Client: Which surface of the target does this nanobody cover? The target is a Desulfobulbaceae "protein required for attachment to host cells", possibly just one domain of it.

Target sequence: MNIYLYAVNDTPRVEKLAASIGPIAGAQVIRLGEDFTFDRCHNRGMRNDDIFVLVLDGVAELKRFLNNKELLADFRLVILLADNSQQMAVQAHALMPRFISHLDRDIDEIICVFERMIRFCGRSER

Starting nanobody: QVQLQESGGGLVQAGGSLRLSCAASGSLSDPYSMGWYRQAPGKQREFVAISSSTYNLEAGSVKGRFTISRDNAKNTVYLQMNSLEPEDTAVYYCNVQEIFGGYWGQGTQVTVSA

Computed backbone of the complex, before any changes:
């Protein structure tokens, strides 16, 4: 199972998140940057039970994904917001994420959610 | 399997009110959210409101006219819609998102006449 981690900025929180998810059994973290395209993910064999994680710093990045939301509809979407504003959270719900949280939240709580998602996906892979 | 039962739609005159309900049956895994999306004829489905364990949010387009609430004991979400306008006419869909799955109701029609 793959976990696609999109983050434009490789902040210490993003690096800690990637390092904490990577050891979870049955998961592989694939880092995506600003040069990400949906064609590259589809060419790499992206699957419906894979997890797509969006670390969003602002509205411009969110708009990029809103303009392509049909391409995300088949994936288990997680959104982590760097901005605490309710306006950003409202707009992010248009992407229909399975889980949305703020990046400054206790990272152990976020990792617990990923452990549960990965364990379920490993049991239903077919 | 989570099943969703929606109710409360109908025909109302502009300025009127309706209250939508959506009851979820089955087991939901925390964290989860319950909310509402709507789709008008010829338009894409749009976000209306969501209730999570930590917050309630309504879309800016409903500008405090709509209020979401949730009864966790009944696994039921409510949408109180006040000061309805003809542009609120749409099919309203209940949505539940949890870490294991996303679920949609069949939709309930809301029609607001001038």
């Amino acid at each position: 199972m793959n976990i696609y981690l999109y983050a434009v900025n490789d902040t210490p929180r993003v690096e800690k998140l990637a390092a904490s998810i990577g050891p979870i059994a049955g998961a592989q973290v694939i880092r995506l940057g600003e040069d990400f395209t949906f064609d590259r993910c589809h060419n790499r064999g992206m699957r419906n039970d894979d997890i797509f994680v969006l670390v969003l710093d602002g509205v411009a990045e969110l708009k990029r994904f809103l303009n392509n939301k049909e391409l995300l509809a088949d994936f288990r979407l997680v959104i982590l917001l760097a901005d605490n504003s309710q306006q950003m959270a409202v707009q992010a719900h248009a992407l229909m994420p399975r889980f949305i949280s703020h990046l400054d939240r206790d990272i152990d709580e976020i990792i617990c959610v990923f452990e549960r998602m990965i364990r379920f996906c490993g049991r239903s892979e077919r | 399997q989570v099943q969703l039962q929606e109710s409360g739609g109908g025909l109302v005159q502009a300025g009127g009110s309706l209250r939508l309900s959506c009851a979820a049956s089955g087991s939901l895994s925390d964290p989860y959210s319950m909310g509402w999306y709507r789709q008008a004829p010829g338009k894409q489905r749009e976000f209306v409101a969501i209730s999570s364990s930590t917050y309630n949010l309504e879309a800016g387009s409903v500008k405090g006219r709509f209020t979401i609430s949730r009864d966790n004991a009944k696994n039921t979400v409510y949408l109180q819609m006040n000061s309805l306008e003809p542009e609120d006419t749409a099919v309203y869909y209940c949505n539940v998102q949890e870490i294991f799955g996303g679920y949609w109701g069949q939709g309930t029609q809301v029609t607001v006449s001038a």

Consultant: It covers two target helices, one bearing Q86, V90 and H93, the other V113, R116 and F120, plus the intervening loop and strand around R98 and F99. Numbering is sequential along each chain, not an antibody scheme. All structures, and all verdicts on whether binding rises, falls or holds, are computed rather than measured. Each step changes the baseline, our best binder so far.

Client: The first step is I to N at position 50, S to D at position 53 and E to D at position 98. In CDR2, I50 rests on target H93 and S53 has no stable partner; CDR3's E98 grazes target R98. Does this make a weaker binder?

Consultant: No, a stronger one is predicted, and it becomes the baseline. N50 stays against H93, D53 forms a salt bridge with target R105, and D98 still grazes R98. Binder T54 gains hydrogen bonds to target S101 and R105, while binder Y55 loses its bond to H93. This step alone cannot divide the credit.

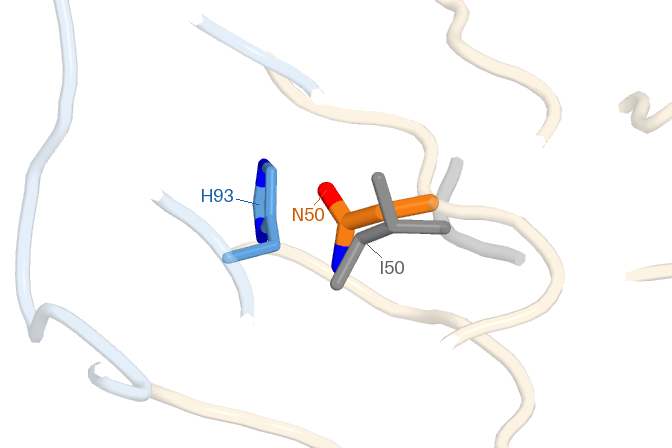
I to N at position 50 beside target H93, with the old side chain gray, the new one orange and target residues blue. Only one of the repeated predictions is pictured each time, with dashes for its possible hydrogen bonds; the text follows the consensus of the predictions, so the two can differ.

Client: CDR1's P31 lies against target F99 and V113. Does P to D at position 31 enhance affinity?

Consultant: No, predicted affinity is diminished. D31 pairs with target R116 but gives up the hydrophobic packing. Binder D30's backbone bond to R116 and the D53 salt bridge also go. A charge seems a poor trade for proline's nonpolar ring.

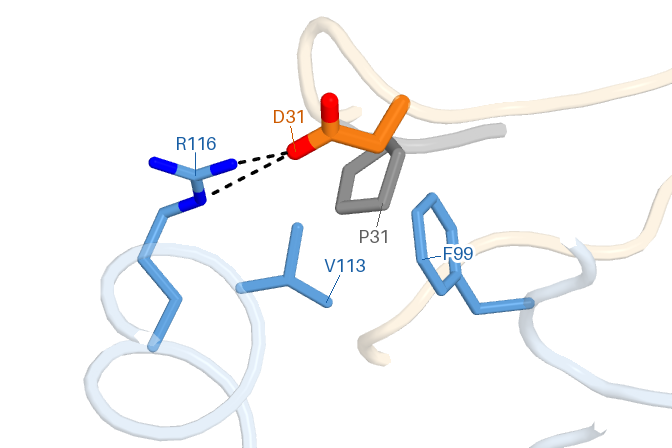
P to D at position 31, with target F99, V113 and R116.

Client: Could N to I at position 50, restoring the original residue against target H93, weaken the interaction?

Consultant: Yes, it likely does. Isoleucine still touches H93 and binder Y55 regains its bond there, but binder T54 loses its hold on target S101 and R105. This isolates a benefit of asparagine, perhaps through how CDR2 settles.

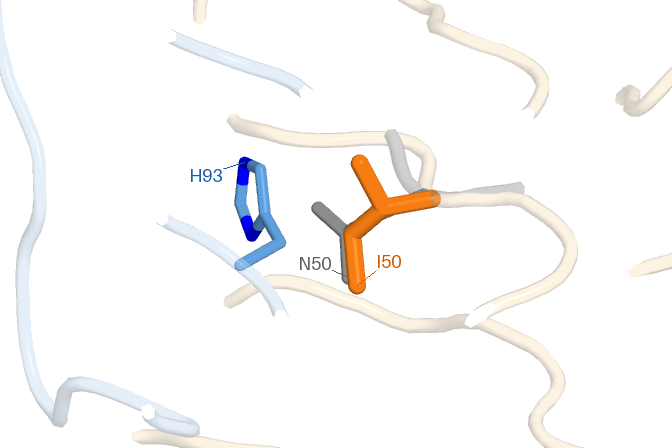
N to I at position 50, beside target H93.

Client: Should I prioritize D to N at position 53 with G to T at position 102? D53 pairs with target R105, and CDR3's G102 brushes target R98.

Consultant: No, predicted binding falls sharply. Neither new residue holds a contact, and binder T54 loses its bonds. Removing the charge opposite R105 is a plausible cause, but threonine may also disturb a loop that relies on glycine.

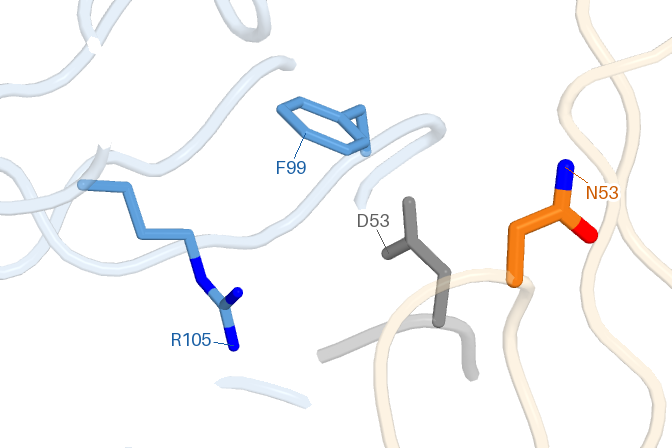
D to N at position 53, with target F99 and R105.

Client: CDR2's N56 only skims target Q86. Would N to D at position 56 hurt how the binder sticks?

Consultant: No real effect is expected, so the baseline stays. Aspartate skims Q86 too, probably too peripheral for its charge to matter.

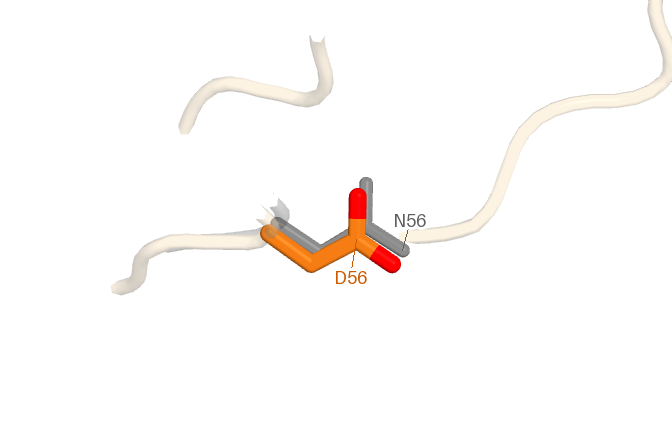
N to D at position 56, with no target residue near enough to draw.

Client: Binder D98 makes only glancing contact with target R98. Does D to N at position 98 make a weaker binder?

Consultant: No, predicted binding is about unchanged, and we keep D98. The contact stays marginal. Binder Q97 swaps its bond to R98 for bonds to the target backbone at M96 and P97, and binder I99's backbone bonds to R98. The charge appears dispensable.

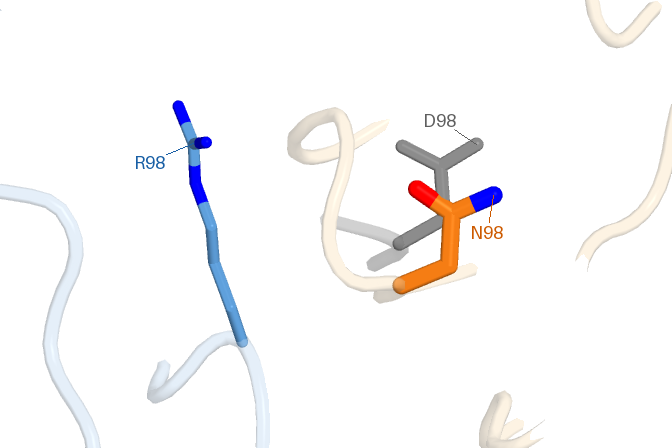
D to N at position 98, beside target R98.

Client: CDR2's L57 sits on target Q86, A89 and V90. Does L to Q at position 57 improve affinity?

Consultant: No, modelled affinity is greatly diminished. Glutamine still reaches A89 and V90 and adds target H93, but touching is not enough. A polar amide is probably costly to bury against alanine and valine.

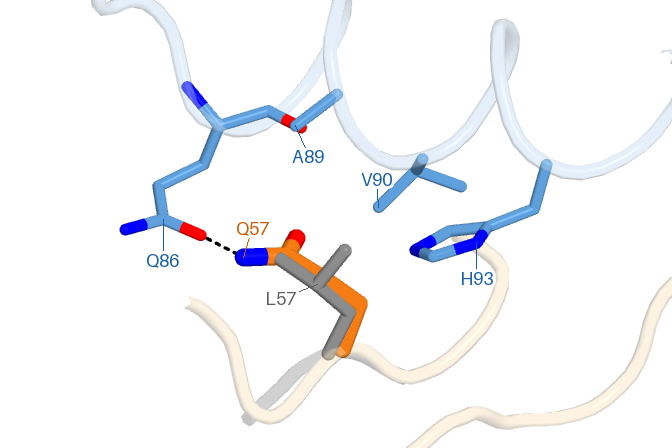
L to Q at position 57, with target Q86, A89, V90 and H93.

Client: CDR3's F100 leans on target F120 and R123. Could F to L at position 100 weaken the interaction?

Consultant: Unlikely; it should stay similar, leaving the baseline in place. Leucine keeps F120 and lets go of R123, suggesting that neither the ring nor that arginine contact is essential.

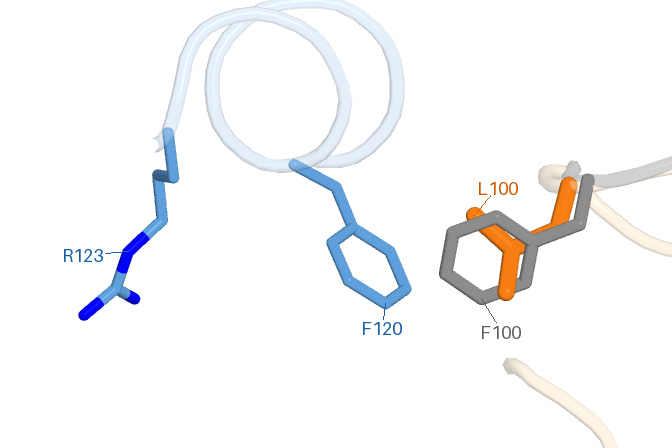
F to L at position 100, with target F120 and R123.

Client: Should I prioritize P to L at position 31, N to D at position 50 and L to R at position 57? The old residues cover target F99 and V113, H93, and the patch around V90, respectively.

Consultant: No, predicted binding drops steeply. No reliable binding arrangement emerges, so contacts cannot explain it. Arginine on the patch that disfavored glutamine is a suspect, but any of the three could contribute.

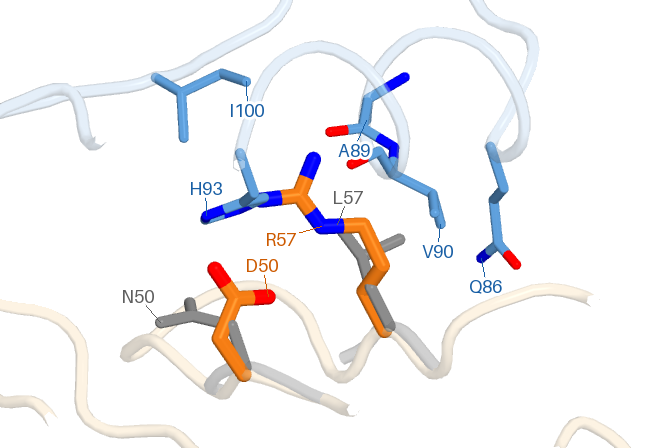
L to R at position 57 and N to D at position 50, overlaid on the earlier design's pose, with target Q86, A89, V90, H93 and I100.

Client: Would L to I at position 57 with Q to R at position 97 hurt? L57 covers target Q86, A89 and V90, and CDR3's Q97 hydrogen-bonds to target R98.

Consultant: Yes, it's predicted to hurt. I57 keeps those partners and adds target H93. R97 leaves R98, bonding to H93 and target P97's backbone and resting on target M96. Despite the extra contacts, a positive charge near R98 or isoleucine's different branching may be unfavorable.

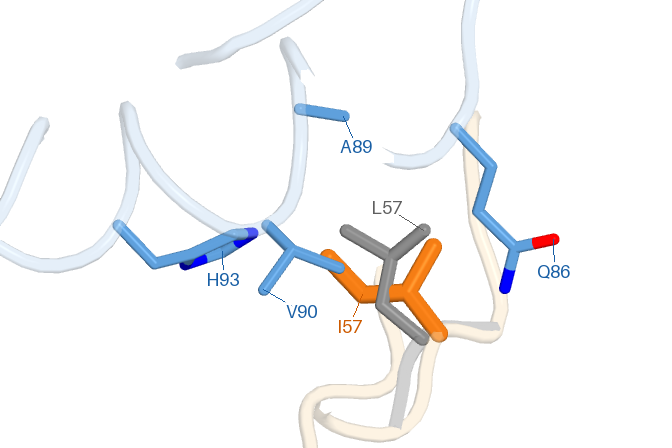
L to I at position 57, with target Q86, A89, V90 and H93.

Client: Take D to W at position 53, Q to V at position 97 and F to V at position 100. Their current target partners are R105, R98, and F120 with R123, respectively. Is this a weaker binder?

Consultant: Yes, much weaker by prediction, and its placement is too uncertain to read contacts from. Removing two polar partners of target arginines could be responsible, though no change is isolated.

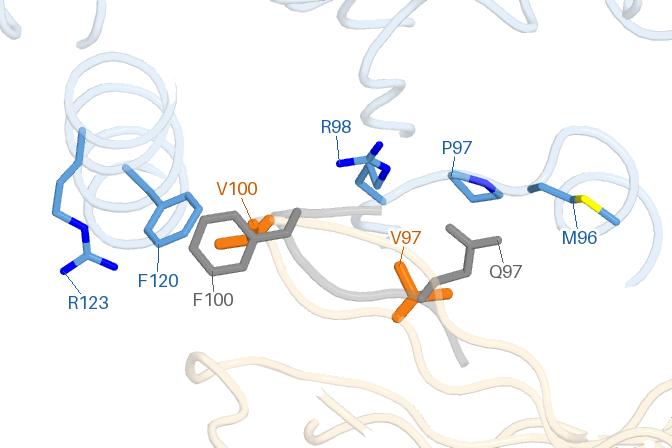
F to V at position 100 and Q to V at position 97, with target M96, P97, R98, F120 and R123.

Client: CDR3's G101 hardly reaches target R98. Does G to P at position 101 enhance affinity?

Consultant: No, computed affinity is far lower. Proline hardly reaches R98 either, yet over in CDR2, T54 loses target S101 and R105 while Y55 bonds to target H93. Proline restricts the backbone, so it may reshape CDR3 and shift the whole binder.

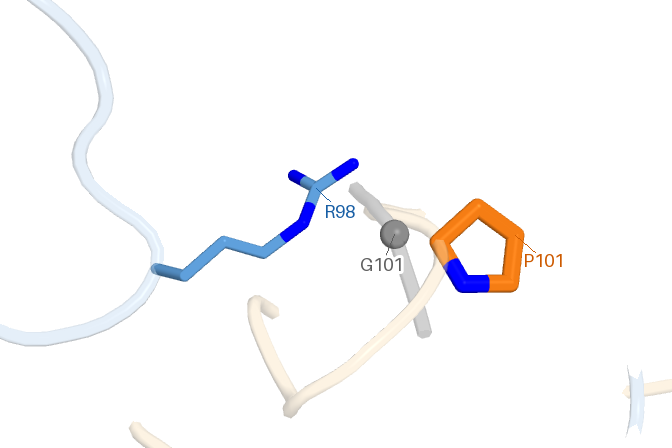
G to P at position 101, beside target R98.

Client: CDR1's D30 bonds to target R116 through its backbone. Could D to W at position 30 weaken the interaction?

Consultant: Unlikely; it should strengthen it, and this becomes the baseline. Tryptophan keeps the backbone bond and spreads over target C112, V113 and R116. Its broad ring probably buries helix surface that aspartate leaves open. The gain comes even though binder D53 loses its salt bridge.

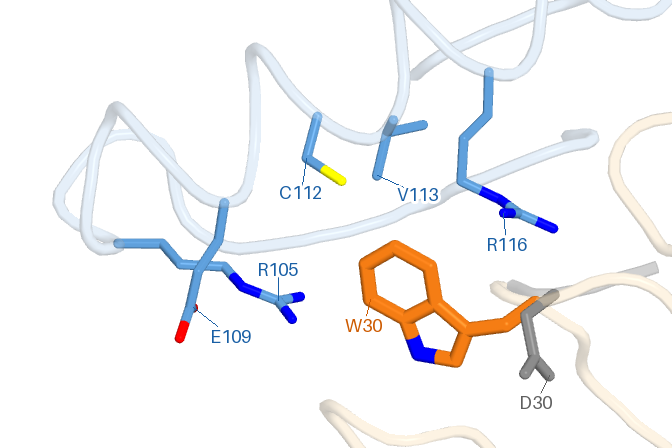
D to W at position 30, with target R105, E109, C112, V113 and R116.

Client: Should I prioritize S to N at position 29, P to G at position 31 and E to S at position 58? S29 brushes target R116, P31 sits on target F99 and V113, and E58 brushes target V90.

Consultant: No, predicted binding falls a long way. N29 has no lasting contact, G31 only grazes F99, and S58 still brushes V90. The D53 bridge returns, but binder W30 and Q97 lose their hydrogen bonds. Losing proline's packing and rigidity is my leading guess among the three.

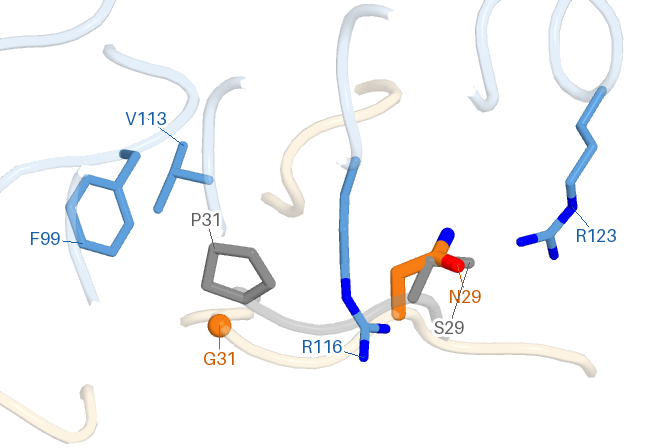
P to G at position 31 and S to N at position 29, with target F99, V113, R116 and R123.

Client: CDR1's S33 has no consistent partner. Would S to Q at position 33 hurt?

Consultant: No, likely no real effect, so S33 stays. Glutamine reaches the backbone of target P97, but binder Y55 slips off target A89 and binder I99 off target F120. Those losses may cancel the new hydrogen bond.

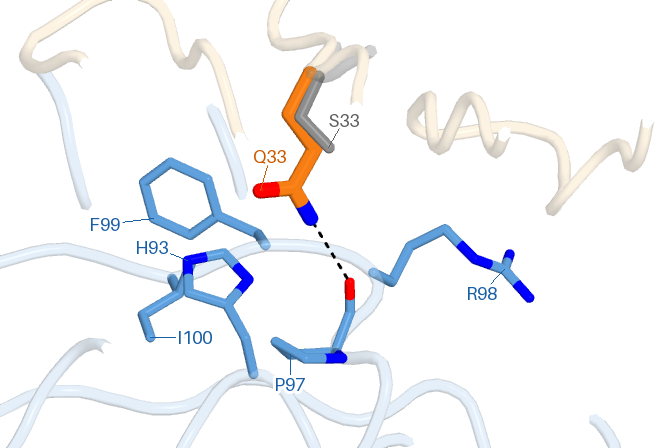
S to Q at position 33, with target H93, P97, R98, F99 and I100.

Client: Consider S to T at position 52 with F to T at position 100. CDR2's S52 has no firm contact, and F100 rests on target F120. Does this make a weaker binder?

Consultant: No, a stronger one is predicted, and both changes enter the baseline. T52 lightly touches target H93 and I100, while binder T100 keeps F120. The D53 bridge to R105 returns, and binder Q97 gains packing on target P97. The loops may seat better, but neither threonine can be credited alone.

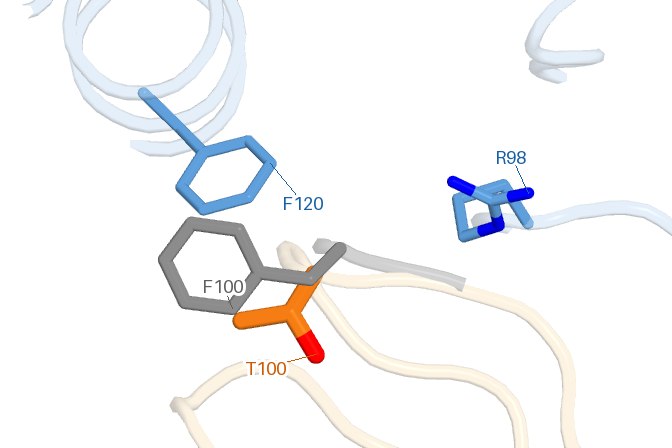
F to T at position 100, with target R98 and F120.

Client: What about D to Y at position 53, T to V at position 54 and A to T at position 59? D53 pairs with target R105, T54 now just skims it, and A59 skims target V90. Is affinity enhanced?

Consultant: No, predicted affinity is diminished. Y53 only brushes target F99, S101 and V113, V54 lies against R105, and T59 still skims V90. Binder N50 gains a bond to target H93. These contacts may not repay the lost salt bridge, though the changes cannot be separated.

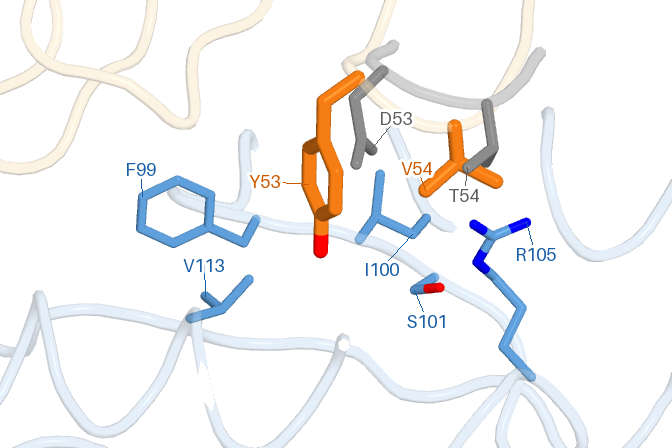
D to Y at position 53 and T to V at position 54, with target F99, I100, S101, R105 and V113.

Client: Which design comes out best overall?

Consultant: The one carrying W30, N50, T52, D53, D98 and T100. It is predicted to bind far better than the start, with a confidently modelled interface.

Its sequence: QVQLQESGGGLVQAGGSLRLSCAASGSLSWPYSMGWYRQAPGKQREFVANSTDTYNLEAGSVKGRFTISRDNAKNTVYLQMNSLEPEDTAVYYCNVQDITGGYWGQGTQVTVSA

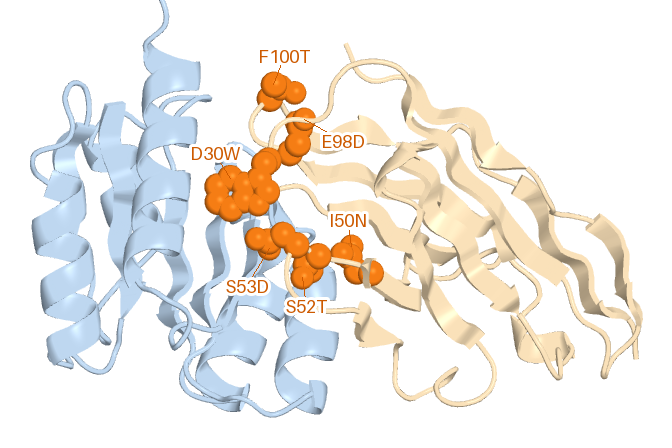
The final complex, with the target pale blue, the binder pale orange and side chains that differ from the start as orange spheres.

Client: So what does this target want from a binder?

Consultant: The predictions favor nonpolar cover on both helices: binder W30 over target C112, V113 and R116, P31 on F99 and V113, and L57 on A89 and V90. Binder I99 on target R116, M117 and F120, and framework Y37, F47 and W104 around target H93 and M96, also carry the interface, though they are never varied.

Polar residues suit the spots between: binder N50 beside target H93, Q97 bonding to R98, and D53 facing R105. The last two are less certain, being replaced only alongside other changes. Binder positions 33, 56 and 98 tolerate the swaps tried, and position 100 needs no aromatic ring.

The predictions argue against a polar side chain at binder position 57, losing proline at 31 and adding proline at 101. A new hydrogen bond or salt bridge is not expected to help when it costs good packing.